The target is prolyl-tRNA editing protein ProX from the Asgard group.

Target sequence (residues cited without a prefix): MEPALAAWLEENGVEYKIHTHPAVFTAAEAKIHCSHIPGLHCKNLFLKEKDTENFYLVTIPADQRLDIKSLRSKLKSAHLTFANEEDLEKYLGLTKGAVSPLGLVNDKTNKVVIVLEEIVWEANKVTFHPNINTKTLELSKDSFHRFIKNTGNRLLVLDL

Starting antibody Fv (heavy chain H: and light chain L:, each numbered sequentially): VH: QVQLQESGPGLVKPSETLSLTCTVSGFSISKLMLDWIRQPPGKGLEWIGVIGPKGITLYNSALRSRVSITKDTSKNQFSLKLSSVTAADTAVYYCASGIVEPPKAQGPMEYWGQGTLVTVSS VL: DVVMTQSPLSLPVTLGQPASISCKSSQSLDDYEYEIGLYWFLQRPGQSPRRLIYLVSNRDSGVPDRFSGSGSGTDFTLKISRVEAEDVGVYYCLQASDDPYTFGGGTKVEIK

Folding the sequences together gives this model.
Amino acid sequence: MEPALAAWLEENGVEYKIHTHPAVFTAAEAKIHCSHIPGLHCKNLFLKEKDTENFYLVTIPADQRLDIKSLRSKLKSAHLTFANEEDLEKYLGLTKGAVSPLGLVNDKTNKVVIVLEEIVWEANKVTFHPNINTKTLELSKDSFHRFIKNTGNRLLVLDL
Amino acid sequence: QVQLQESGPGLVKPSETLSLTCTVSGFSISKLMLDWIRQPPGKGLEWIGVIGPKGITLYNSALRSRVSITKDTSKNQFSLKLSSVTAADTAVYYCASGIVEPPKAQGPMEYWGQGTLVTVSS
Amino acid sequence: DVVMTQSPLSLPVTLGQPASISCKSSQSLDDYEYEIGLYWFLQRPGQSPRRLIYLVSNRDSGVPDRFSGSGSGTDFTLKISRVEAEDVGVYYCLQASDDPYTFGGGTKVEIK
Repeated sequence: MEPALAAWLEENGVEYKIHTHPAVFTAAEAKIHCSHIPGLHCKNLFLKEKDTENFYLVTIPADQRLDIKSLRSKLKSAHLTFANEEDLEKYLGLTKGAVSPLGLVNDKTNKVVIVLEEIVWEANKVTFHPNINTKTLELSKDSFHRFIKNTGNRLLVLDL
Repeated sequence: QVQLQESGPGLVKPSETLSLTCTVSGFSISKLMLDWIRQPPGKGLEWIGVIGPKGITLYNSALRSRVSITKDTSKNQFSLKLSSVTAADTAVYYCASGIVEPPKAQGPMEYWGQGTLVTVSS
Repeated sequence: DVVMTQSPLSLPVTLGQPASISCKSSQSLDDYEYEIGLYWFLQRPGQSPRRLIYLVSNRDSGVPDRFSGSGSGTDFTLKISRVEAEDVGVYYCLQASDDPYTFGGGTKVEIK
């Protein structure tokens, strides 16, 4: 885990448990290497509204697929696309394969809108990769809620 | 160099349990993804399942109720049991593996055994 | 389950000519968080399968550079720039992005 992320979590009173495991390249490998880790496993998508600078970081349960149509309707947005690697680096300081809400600590202008599936927000524990695919952070509900609140980013909790 | 060898009975009676063992050498199974795959004569490959370093398994949906994959780290072996077999389970059975630690981690089924034919017949 | 459909089922080729094999998935394998777990194997007559390509486009060690993989979404391709006699056999794609892992039905490459 990057020292800057660890420092931010400690400064903001966000408690976590860290797990080390083999590298995870695919969702199926995450089941094999990480499913023993307690908590809801999540999938994270960084989306851009076409022809704007509006970005959404969408977090859903790992076994769920995102209904982009339904999301567009609920956001009342234009067409949504995946943000490119340049935008991912610029706003979240992340590379493909390590996307999570934990990258929001790098969003200094609070430009990214956080979109959480209701199940993720209400889970007793959630897990995320801290910018590396050999580690997983386990956060309690209270810790995850504190993390989101302390980012200062706009939050939407939706039934997706 | 990871090397795999299948072993077990080549003939199994209908309704009984097919049981195979894969012996691994040249690498510890504690650091491998370990797969079983089968191929009915003249047909394509069918994935049976995988067991990871911590013992977590994933199985083919059609076989899940009849299949069990286990491992024995002390013997550096992993095993397949397939219960209630029929003639449809006649196939060449392969074990395969992939290294899980970077930088050598490149996904499943990098190394394969030679295969063993199992015939289900009275 | 993700269904992998290969085409053609049989591919007669002339030595020294290019060959192309298609593998299509029933749903997109794209994932913003994870890599695409798409792999290619060759099974030569009478032999065990051998992995050729991992994670869509990476050649395994010892695989000649005449083999290349590409694709995204639902469409994946294995190309052989110049077919040689040892390239005959059955080619399989595998998706290992999602549980359960699923193979394509195979493409038999043979010399005309």

All structures and all gains or losses in binding described here come from computation, and none has been checked by experiment.

What happens with I to H at position H:56 in CDR-H2, Q to Y at position L:27 in CDR-L1 and D to M at position L:98 in CDR-L3?

Result: Computed binding is about the same, so the parent sequence stays. The histidine keeps the isoleucine's contacts with target I32 and S35 and adds hydrogen bonds to H36, without evident net benefit. Both light-chain positions have little contact before or after.

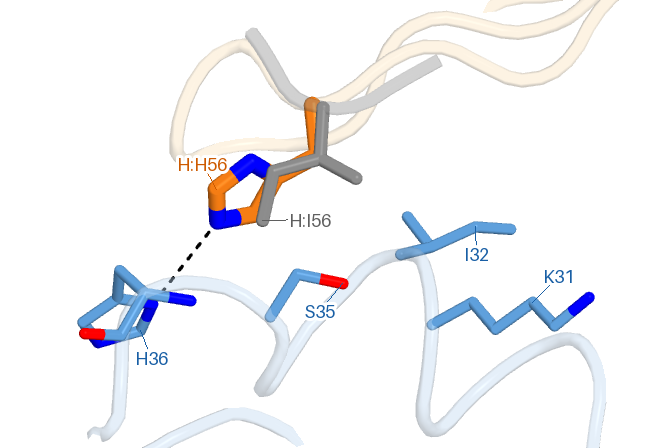
I to H at position H:56, with the old side chain gray, the new one orange and target K31, I32, S35 and H36 blue. In every panel, a dashed line is a polar contact in that particular model; the text follows the consensus of the predictions, so the two can differ.

How does a mutant with Y to Q at position L:34 and S to M at position L:97 fare?

Result: The calculation shows no real preference, and neither mutation is kept. Glutamine retains only F25 and T26 from the tyrosine's broader patch. L:97 bonds to the target helix through its backbone, which methionine can also do.

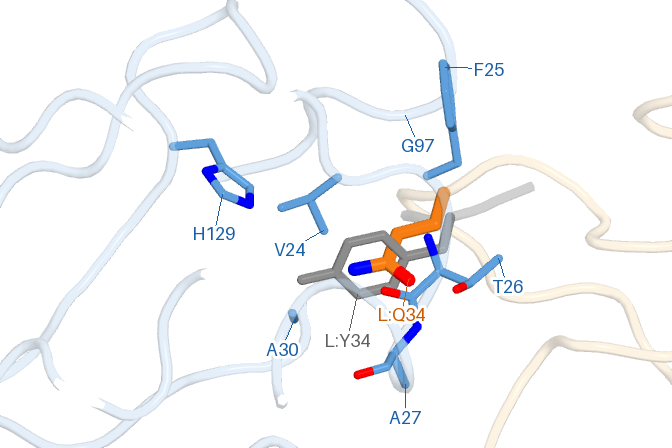
Y to Q at position L:34, with target V24, F25, T26, A27 and A30.

What follows from Y to Q at position L:32, G to Y at position L:37 and D to I at position L:99?

Result: The modelled interaction gets much weaker. Glutamine gives up the tyrosine's hydrophobic contacts with L45, F46, F82 and L88, and isoleucine cannot keep the salt bridge to K31. The new L:Y37 presses against F25 and T26, and the binder shifts. Any of these could contribute.

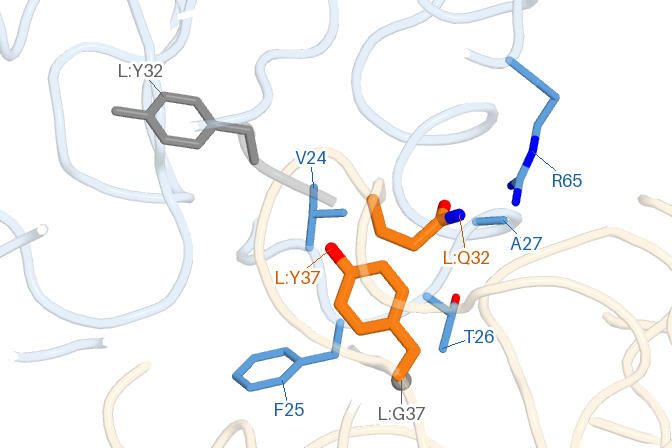
Y to Q at position L:32 and G to Y at position L:37, with the old binder overlaid on the new pose near target F25, T26 and R65.

What about Y to W at position L:32 with S to I at position L:97?

Result: Predicted binding hardly moves, and the parent sequence stands. Tryptophan covers less of the hydrophobic patch but still rests against F82, suggesting that another aromatic ring can serve. Isoleucine preserves the backbone bond to A28.

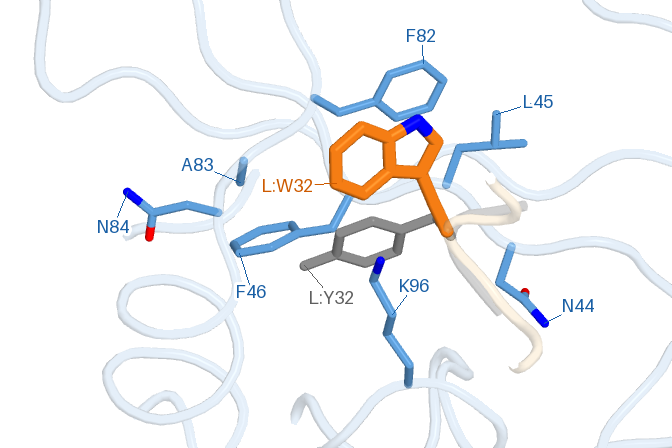
Y to W at position L:32, with target L45, F46 and F82.

In CDR-H2, what do P to H at position H:53 and I to N at position H:56 do?

Result: They leave computed binding roughly level and are dropped. H:53 moves from H33 to P22, and asparagine hydrogen-bonds to I32, S35 and H36. Packing lost at H:M33 and H:P102 may offset these bonds.

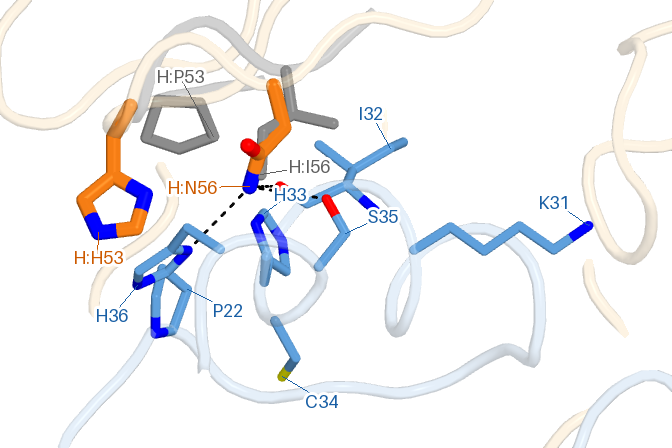
P to H at position H:53 and I to N at position H:56, with target P22, I32, H33, S35 and H36.

What is the effect of G to T at position L:37 with S to I at position L:97?

Result: This pair is predicted to impair binding. Threonine meets T26, which glycine only grazes, and L:97 loses its backbone bond to A28. The same isoleucine keeps that bond in an earlier mutant, so crowding at L:37 is a plausible cause.

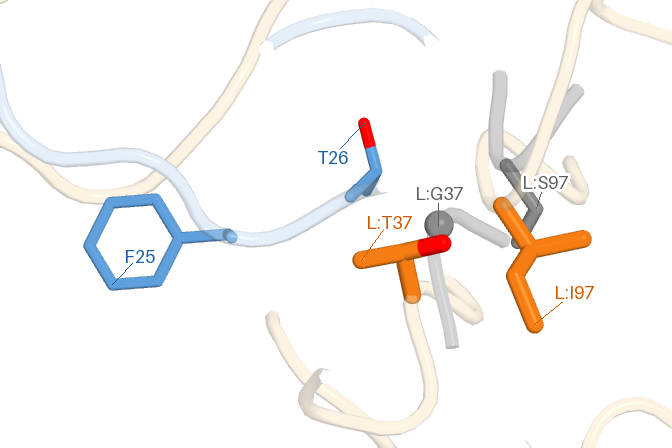
G to T at position L:37 and S to I at position L:97, with target F25 and T26.

How do L to T at position H:58 and G to S at position L:37 affect the complex?

Result: Computed binding goes down sharply. The shorter threonine loses the leucine's packing against K31 and I32, while serine contacts T26. Backbone hydrogen bonds from L:A96 and L:S97 also disappear. Either mutation could be responsible.

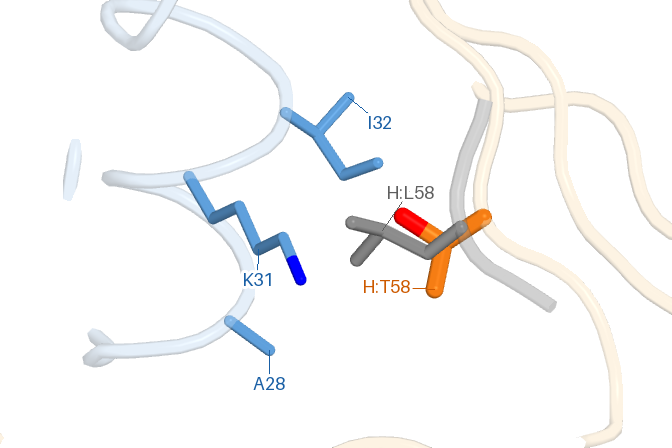
L to T at position H:58, with target A28, K31 and I32.

What comes of K to L at position H:54 with E to G at position L:33?

Result: The mutant is predicted to bind more tightly and becomes the parent sequence. Glycine trades the glutamate's bonds to N44 and G97 for a backbone bond to V99. Nearby, L:Y32 gains a backbone bond to N44, L:D30 reaches F82 and L:Q27 reaches R65. Glycine's flexibility may let the loop settle, although the leucine, which loosens contact with H36, is not tested separately.

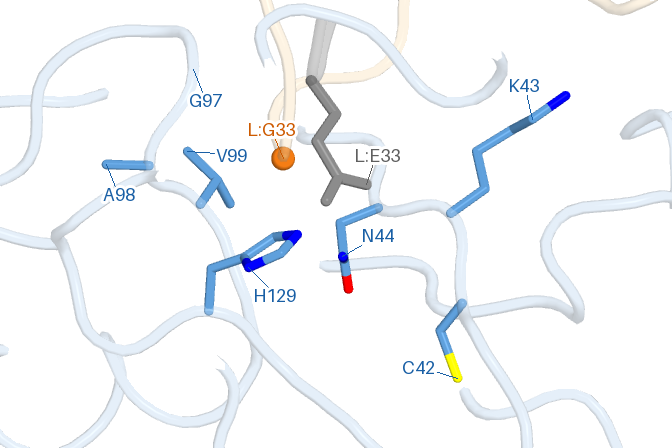
E to G at position L:33, with target N44, G97, A98 and V99.

Do M to L at position H:33 in CDR-H1 and E to K at position L:35 alter the picture?

Result: The modelled interaction is essentially unchanged, and neither is adopted. Leucine contacts I32 as methionine does. L:35 keeps its packing and backbone bond with F25 despite the charge reversal.

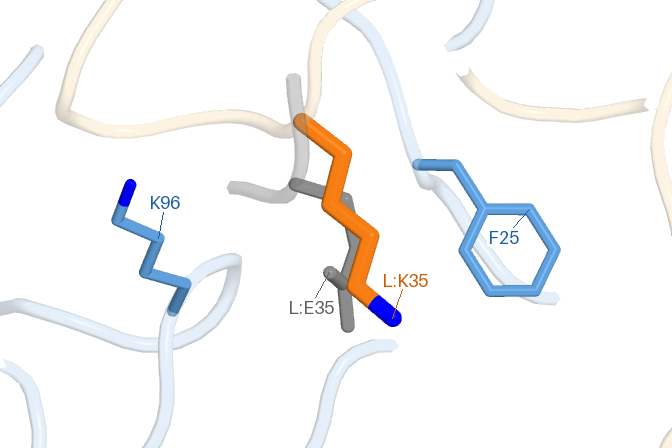
E to K at position L:35, with target F25 and K96.

What happens with Y to W at position L:34, E to L at position L:35 and G to S at position L:37?

Result: The combination is disfavored by the calculation. Tryptophan keeps most of the tyrosine's packing but loses H129, including a hydrogen bond. Leucine preserves the F25 contacts, and serine again puts a side chain against T26.

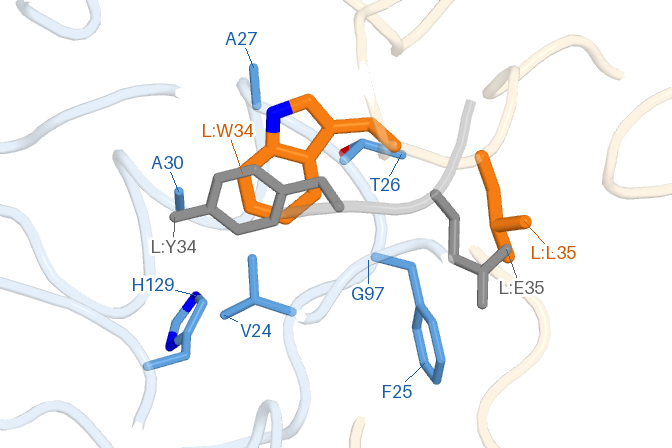
Y to W at position L:34 and E to L at position L:35, with target F25, T26 and H129.

How does a mutant fare with P to V at position H:53, D to I at position L:30 and E to K at position L:35?

Result: Computed binding goes up, and all three enter the parent sequence. Isoleucine touches L45 as well as F82, a nonpolar surface that probably suits it better than aspartate. Valine contacts P22 in place of H33. Lysine lies against K96, which gains a salt bridge with L:D31. Their individual shares are unknown.

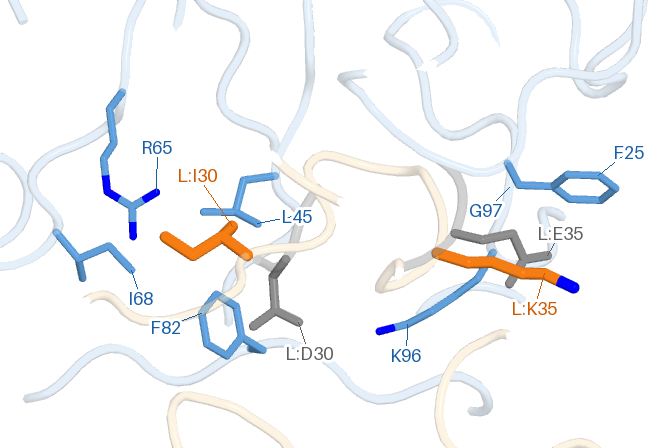
D to I at position L:30 and E to K at position L:35, with target F25, L45, F82 and K96.

What do P to G at position H:102 in CDR-H3 and G to E at position L:33 bring?

Result: This mutant is predicted to bind far more weakly. The proline's contact with A23 vanishes. Glutamate makes contacts with N44 and H129, but of the glycine's backbone-to-backbone bonds with N44, G97, A98 and V99, only that to A98 survives. This fits a preference for glycine at L:33, though a looser CDR-H3 may also matter.

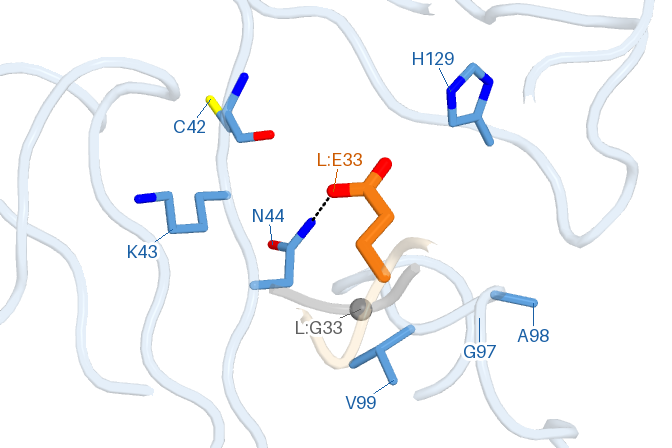
G to E at position L:33, with target N44, G97, A98, V99 and H129.

What about M to L at position H:33 with L to Y at position H:54?

Result: The modelled interaction gets stronger, and both are carried forward. At H:54, leucine reaches only H36, whereas the broad tyrosine ring spans H21, P22, H33 and H36. H:33 exchanges E29 for I32 and H33. Its leucine also appears in an earlier neutral mutant, which points toward the tyrosine without isolating it.

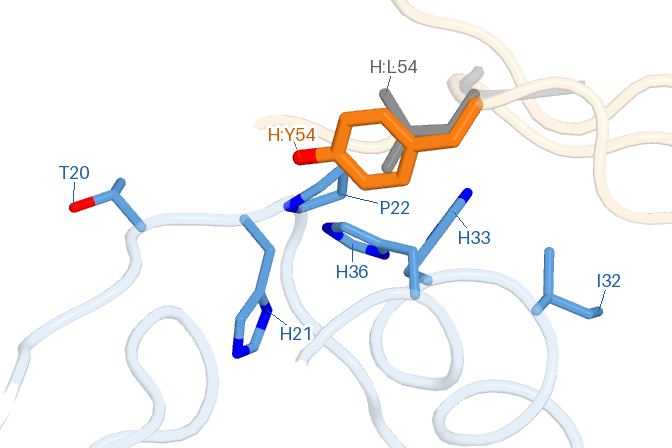
L to Y at position H:54, with target H21, P22, H33 and H36.

What follows from Y to E at position L:32 with S to V at position L:97?

Result: Computed binding falls steeply. Glutamate contacts L45 and F82 but loses the tyrosine's packing with K43 and R65 and its bonds to N44 and L66. A charge on this nonpolar patch is probably costly. Valine retains the backbone bond to A28.

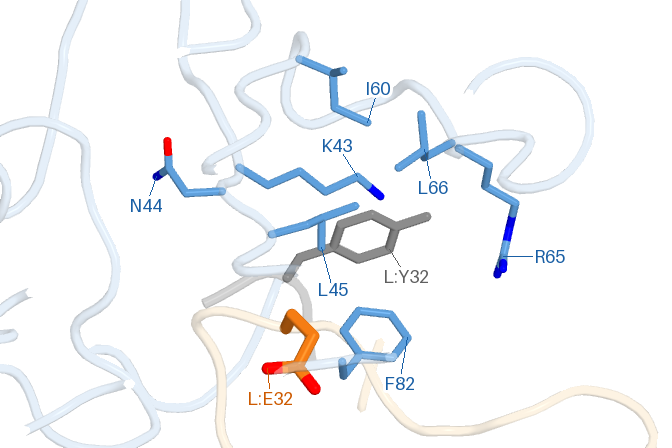
Y to E at position L:32, with target K43, N44, L45, R65 and F82.

What is the effect of G to S at position H:52 with A to M at position H:105?

Result: Together they are predicted to impair binding. Serine adds a hydrogen bond to I32, and methionine reaches A23 as well as F25. However, H:V53 and H:V100 lose backbone bonds to H33 and A23, respectively, so the added bulk may displace neighbors.

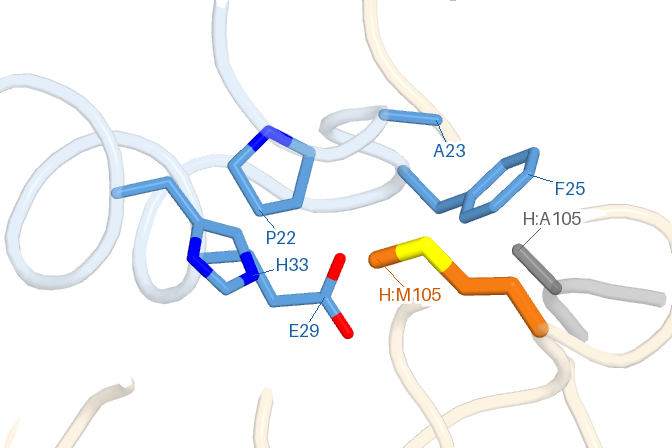
A to M at position H:105, with target P22, A23 and F25.

The best design overall carries H:L33, H:V53, H:Y54, L:I30, L:G33 and L:K35, and is predicted to bind far more tightly than the starting antibody.

Final sequence: VH: QVQLQESGPGLVKPSETLSLTCTVSGFSISKLLLDWIRQPPGKGLEWIGVIGVYGITLYNSALRSRVSITKDTSKNQFSLKLSSVTAADTAVYYCASGIVEPPKAQGPMEYWGQGTLVTVSS VL: DVVMTQSPLSLPVTLGQPASISCKSSQSLIDYGYKIGLYWFLQRPGQSPRRLIYLVSNRDSGVPDRFSGSGSGTDFTLKISRVEAEDVGVYYCLQASDDPYTFGGGTKVEIK

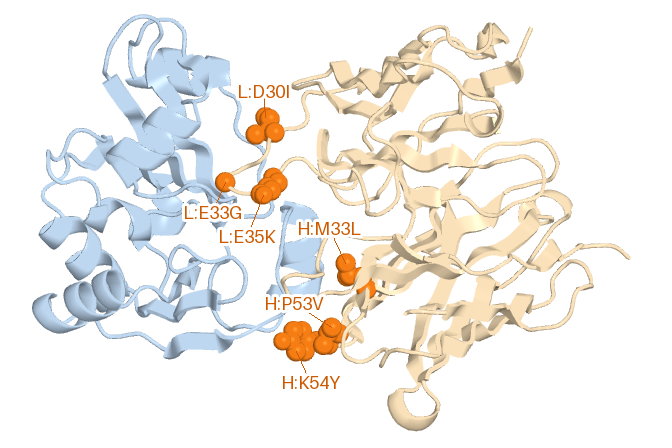
The final complex, with the target pale blue, the binder pale orange and side chains that differ from the start as orange spheres.

In the light chain, the predictions favor a hydrophobic residue at L:30 against L45 and F82, an aromatic ring at L:32, and glycine at L:33 for close backbone bonding. Tyrosine at L:34 reaches the F25 loop and H129, though glutamine appears tolerated. L:35 and L:97 bond through their backbones and seem more permissive, while aspartate at L:99 pairs with K31.

In the heavy chain, they favor nonpolar side chains at H:33, H:53 and H:58 around target I32 and H33, tyrosine at H:54 among the histidines, and proline at H:102 against A23. Extra hydrogen bonds at H:56 bring no evident gain.

The calculation disfavors mutants with glutamine or glutamate at L:32, and every tested mutant that replaces glycine at L:37, L:33 or H:52. Because the mutations come in groups, these preferences are inferences, but they argue against adding side-chain contacts at the expense of existing backbone hydrogen bonds.